# Shaping a nanobody against a bacterial PIN domain-containing protein

Target, a bacterial PIN domain-containing protein: MFLLDTHTLIWFLDNDSRLPPSTKEQIESAESVFVSIVSLWEIAIKINIGKLTLKTDFQAIEQNLVTQDISILPIDITAIKVYLDLPLHHRDPFDRIIIAQSIDLDLTIVSGDLQFDAYPVTRLWNI

Starting nanobody, numbered sequentially along the chain: EVQLVESGGGLVQPGRSLTLSCAASGFTFGFIGATWYRQAPGKQRELVAFIFIDEPVYADSVKGRFTISRDNAKNSIYLQMNSLRPEDTALYYCAAEVPDPDDDDYYLLYWGQGTQVTVSS

All structures here are computed, and the effect of each change is inferred from a prediction rather than measured.

## The CDR2 and CDR3 loops

Q: What does E to I at position 55, in the binder's CDR2, do?

A: Predicted binding is essentially unchanged, so the starting design remains the reference, the best so far. The start has no reliable placement on the target, while in the variant I55 lies against target I37, W41 and I75. Isoleucine suits such nonpolar neighbours, but those contacts bring no clear benefit here.

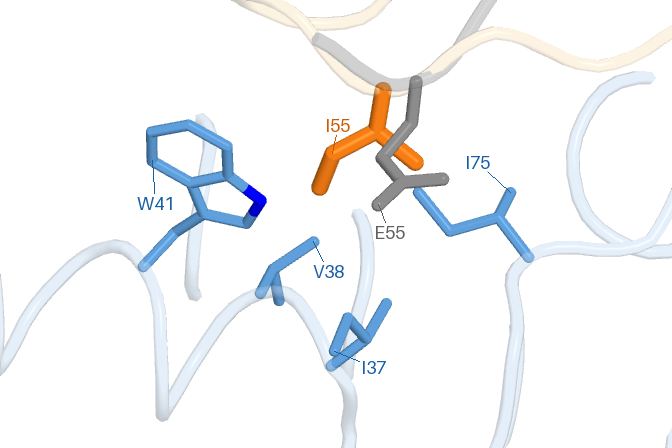
E to I at position 55 near target I37, V38, W41 and I75, with the old side chain gray, the new one orange and target residues blue. In every panel, a dashed line is a polar contact in that particular model; the description keeps to bonds found in a majority of the models.

Q: How does Y to N at position 107, in CDR3, compare?

A: It is predicted to weaken binding and is dropped. Asparagine offers much less surface than a tyrosine ring, but neither design docks convincingly, so contacts cannot explain the result.

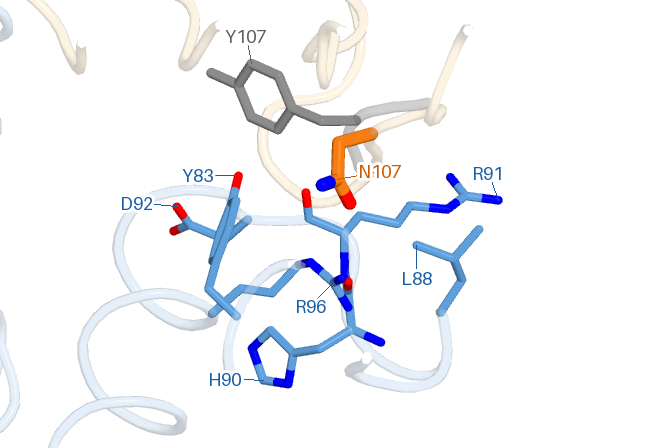
Y to N at position 107 near target Y83, L88, R91 and D92, with the old binder laid onto the new pose.

Q: What follows from D to E at position 54, in CDR2?

A: Predicted binding improves, and this variant becomes the reference. The binder now adopts a defined pose, with E54 resting against target W41. Glutamate keeps the negative charge and adds a methylene group, which may help it reach the indole ring.

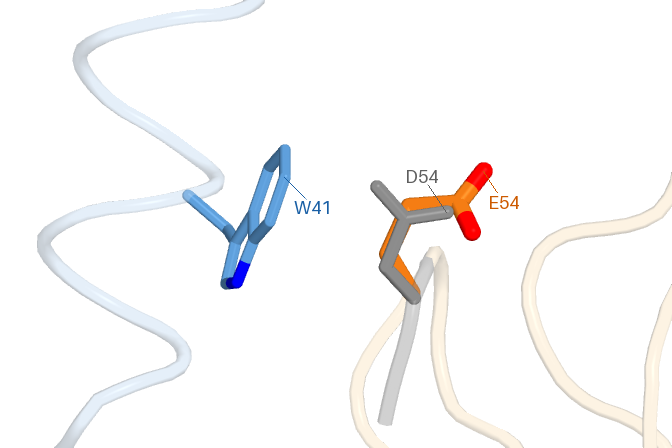
D to E at position 54 beside target W41.

## The edges of the interface

Q: What happens with G to P at position 33, in CDR1?

A: The variant is a poorer predicted binder, so G33 stays. The glycine has no consistent target contact, and with proline the whole pose becomes uncertain. Proline restricts the backbone, but the contacts do not reveal why it is unfavorable in this sequence.

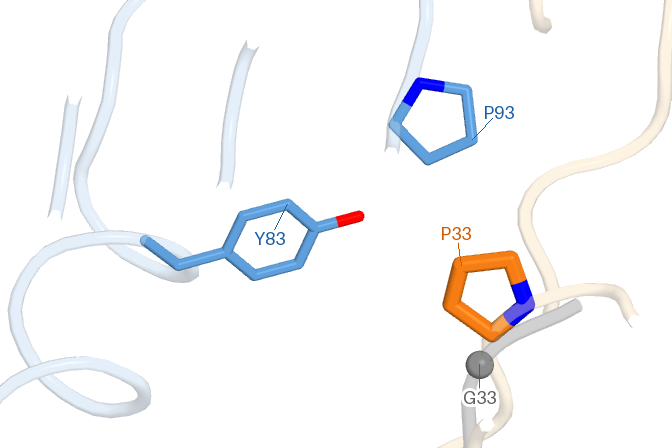
G to P at position 33 near target Y83 and P93.

Q: And A to F at position 59, in CDR2?

A: This gives a predicted loss and is set aside. A59 only grazes target I77, and the phenylalanine variant has no settled pose. The ring may be too bulky for the available space.

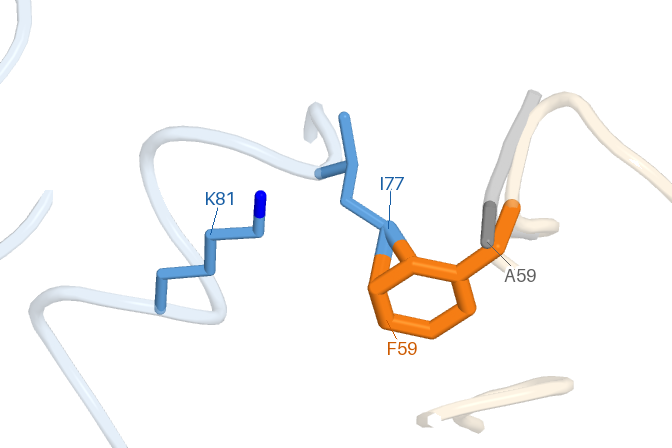
A to F at position 59 near target I77 and K81.

Q: How does Y to W at position 106, in CDR3, fare?

A: Predicted binding is reduced, and the reference stands. Y106 lies against target R91, a common pairing of aromatic ring and arginine. With tryptophan the binder is no longer placed reliably, perhaps because the larger ring fits less well.

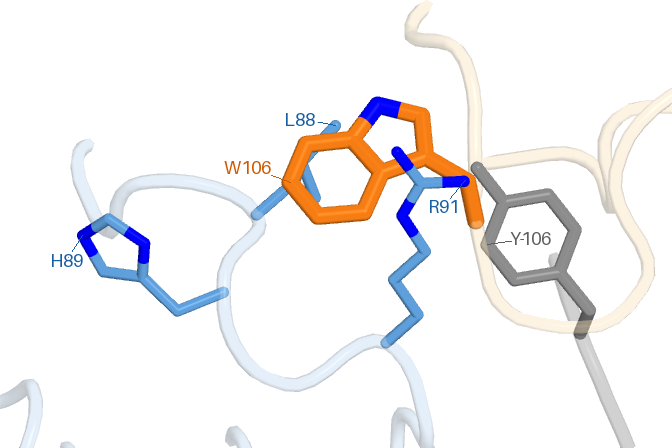
Y to W at position 106 near target L88, H89 and R91, with the variant laid onto the reference pose.

## The hydrophobic face

Q: What comes of pairing F to Y at position 50 with Y to R at position 58, both in CDR2?

A: The pair is predicted to weaken binding, and neither change is kept. In the reference, F50 nestles among target I80, Y83 and I97, while Y58 just brushes target I77. The variant's pose is uncertain, and this comparison cannot separate the two effects.

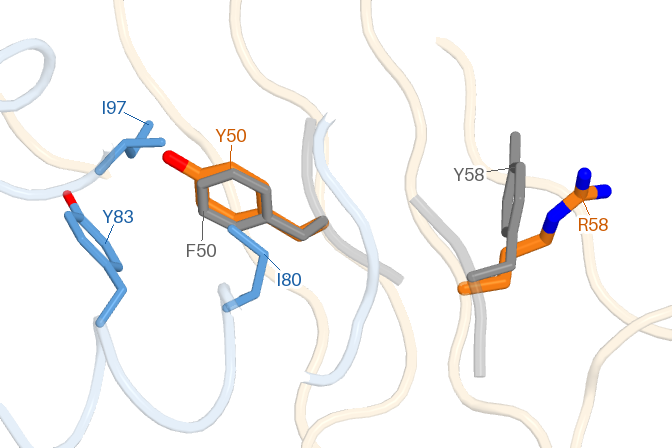
F to Y at position 50 and Y to R at position 58, with target I80, Y83 and I97.

Q: What does F to Y at position 50 do alone?

A: It causes a large predicted loss, so F50 stays. Adding only a hydroxyl leaves the binder without a dependable pose, plausibly because the largely nonpolar patch at target I80, Y83 and I97 cannot satisfy a buried polar group. The loss was milder alongside R58, for reasons the contacts do not show.

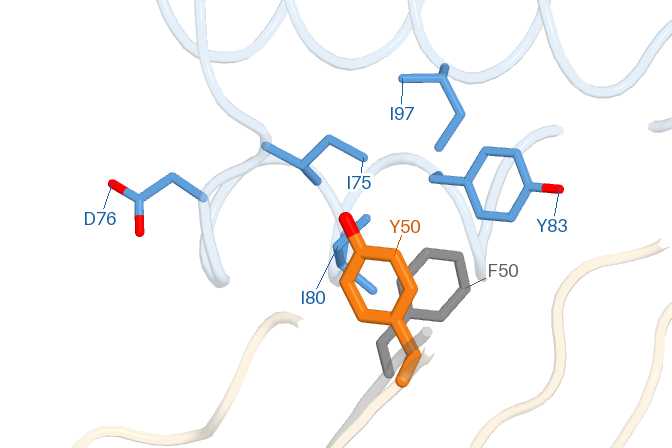
F to Y at position 50 near target I80, Y83 and I97, with the variant laid onto the reference pose.

Q: What about G to P at position 33 together with E to I at position 55?

A: Predicted binding improves greatly, and both changes enter the reference. P33 meets target P93, where glycine had no steady partner. E55 lay against target I37 and W41 and hydrogen-bonded to W41, whereas I55 sits against W41 and I75. Elsewhere, binder I32 loses contact with target P93 and F94, and binder Y106 with target R91.

Better nonpolar packing may outweigh those losses. Yet P33 alone was unfavorable, and I55 made little difference in the starting design, which lacked both P33 and E54. The benefit therefore appears to depend on the combination of residues.

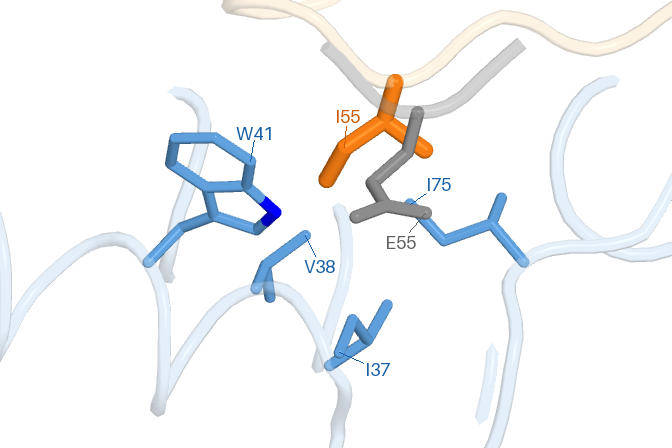
E to I at position 55 near target I37, V38, W41 and I75.

Q: What is the effect of I to D at position 53, in CDR2?

A: The variant is a far poorer predicted binder and is discarded. I53 fits against target W41, I45 and F94, while the aspartate variant finds no clear placement. Burying a carboxylate among these hydrophobic side chains would probably strip away its water with little compensation.

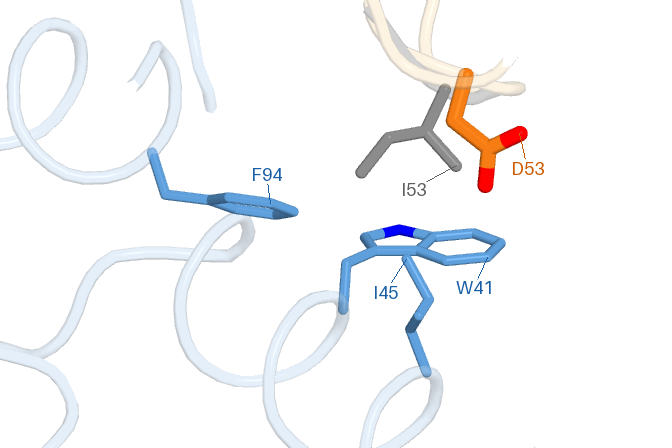
I to D at position 53 near target W41, I45 and F94, with the variant laid onto the reference pose.

## Around target P93 and R96

Q: How do F to A at position 52, in CDR2, and Y to F at position 107, in CDR3, fare together?

A: Predicted binding falls sharply, and the reference is retained. F52 contacts target V38, P93, F94 and I97, and Y107 leans on target L88 and P93. The variant cannot be positioned with confidence. Losing a whole ring at 52 seems more disruptive than losing a hydroxyl at 107, but neither change is isolated here.

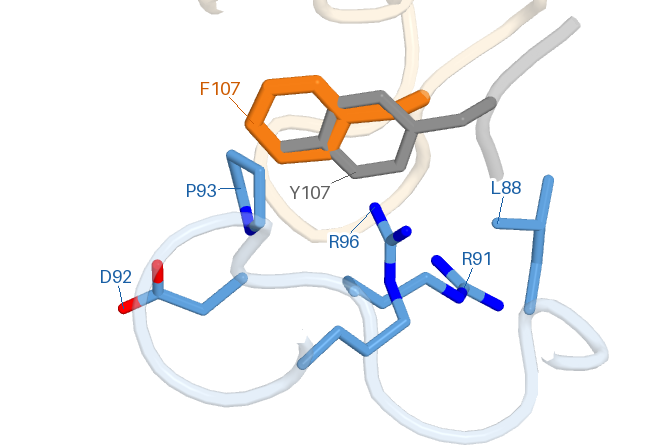
Y to F at position 107 near target L88, R91, D92, P93 and R96.

Q: What does E to S at position 97, in CDR3, do?

A: It is predicted to weaken binding greatly, so E97 stays. The glutamate forms a salt bridge with target R96, and both touches and hydrogen-bonds to target Y83. Serine keeps no steady target contact, presumably because it is too short to reach and has no charge to pair with arginine.

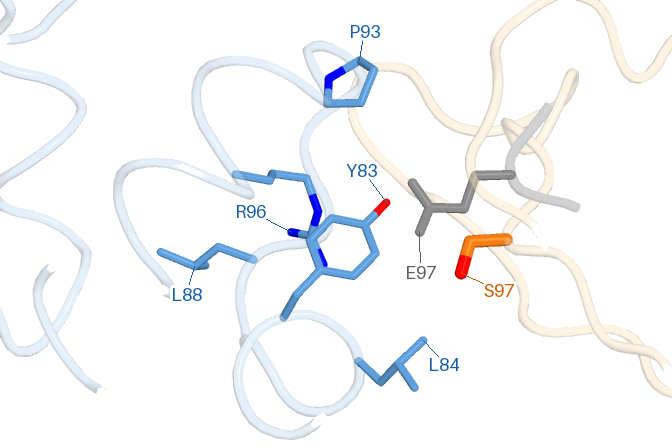
E to S at position 97 near target Y83, L84, L88, P93 and R96.

## Along CDR2

Q: What happens with A to V at position 59?

A: The result is a predicted gain, and V59 joins the reference. Where alanine only skimmed target I77, valine packs against it. Given the earlier result with phenylalanine, this suggests a small gap that a compact hydrophobic side chain can fill.

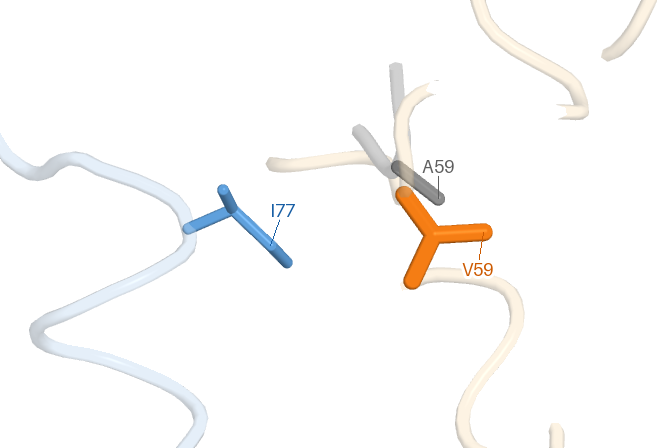
A to V at position 59 beside target I77.

Q: With V59 in place, how does I to D at position 53 fare?

A: Predicted binding is again much reduced, and I53 is kept. Its packing with target W41, I45 and F94 gives way to an uncertain pose. The improved contact at position 59 apparently cannot offset a charge in this nonpolar patch.

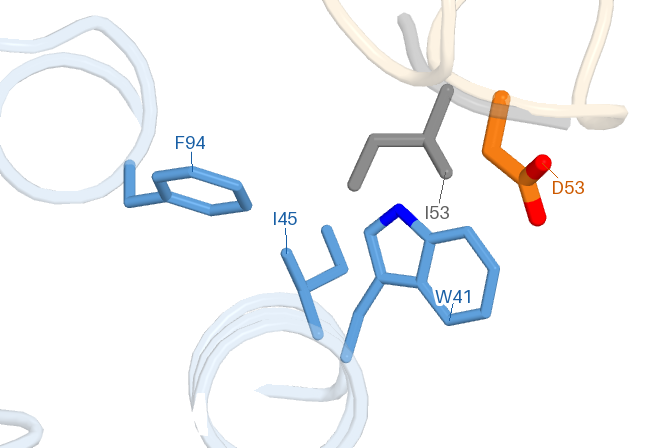
I to D at position 53 near target W41, I45 and F94.

Q: How does V to L at position 59 compare?

A: Leucine makes a poorer predicted binder, so valine remains. Although larger, L59 makes only glancing contact with target I77, and binder F50 loses its contact with target I97. Shape seems to matter here, and the longer side chain may nudge the nearby interface out of place.

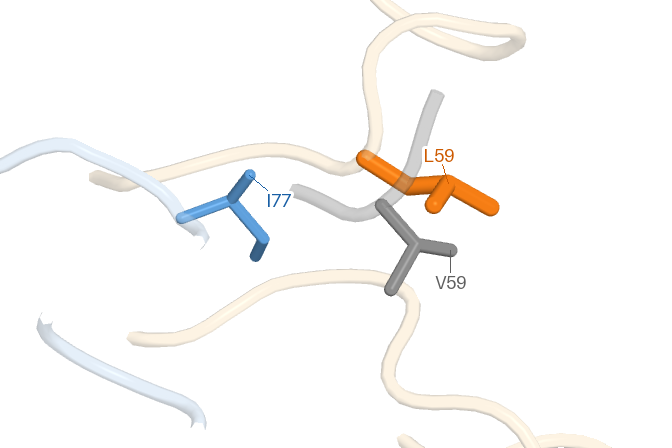
V to L at position 59 beside target I77.

Q: What follows from F to L at position 52?

A: There is a large predicted loss, and the change is not kept. F52 spans target V38, P93, F94 and I97, whereas L52 reaches only I97. Leucine is hydrophobic too, so the broad, flat ring is probably what this site needs.

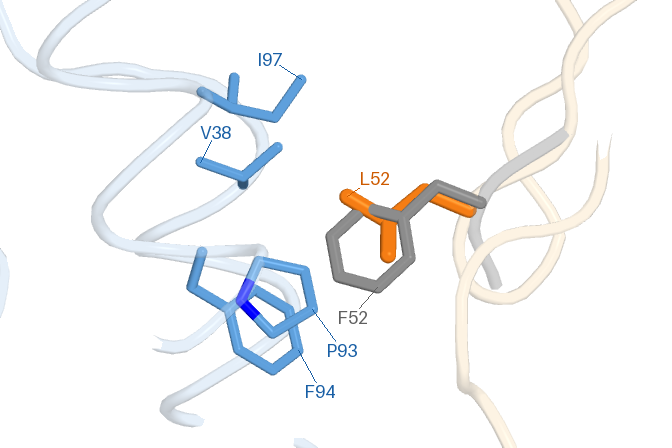
F to L at position 52 near target V38, P93, F94 and I97.

## The whole interface

The best design is a far better predicted binder than the start and has a confidently modelled interface. It carries G to P at position 33, D to E at position 54, E to I at position 55 and A to V at position 59.

Its sequence: EVQLVESGGGLVQPGRSLTLSCAASGFTFGFIPATWYRQAPGKQRELVAFIFIEIPVYVDSVKGRFTISRDNAKNSIYLQMNSLRPEDTALYYCAAEVPDPDDDDYYLLYWGQGTQVTVSS

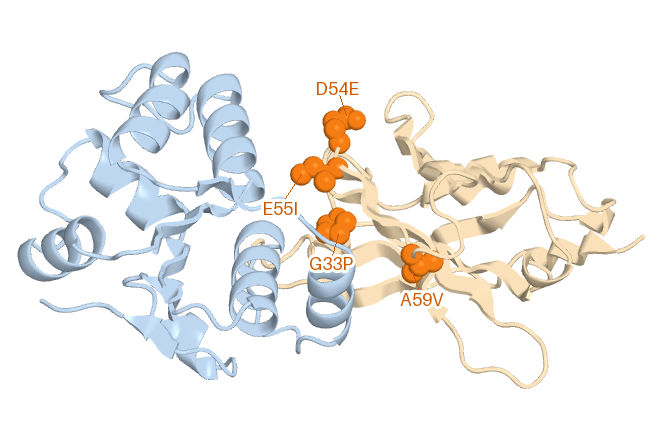
The final complex, with the target pale blue, the binder pale orange and side chains that differ from the start as orange spheres.

The predictions favor a largely hydrophobic CDR2. Binder F50 covers target I80, Y83 and I97, F52 spans V38, P93, F94 and I97, and I53 meets W41, I45 and F94. A compact V59 suits target I77, which binder V57 and framework L47 also touch, though neither was varied. Near target W41, glutamate is favored over aspartate at binder position 54, and I55 is favored in company with E54 and P33.

In CDR3, the predictions favor a long acidic side chain at 97, pairing with target R96 and Y83, and tyrosine at 107, against target R91, D92 and P93. They argue against a hydroxyl at binder position 50, a smaller side chain at 52, a negative charge at 53, leucine or phenylalanine at 59, serine at 97, tryptophan at 106 and asparagine at 107.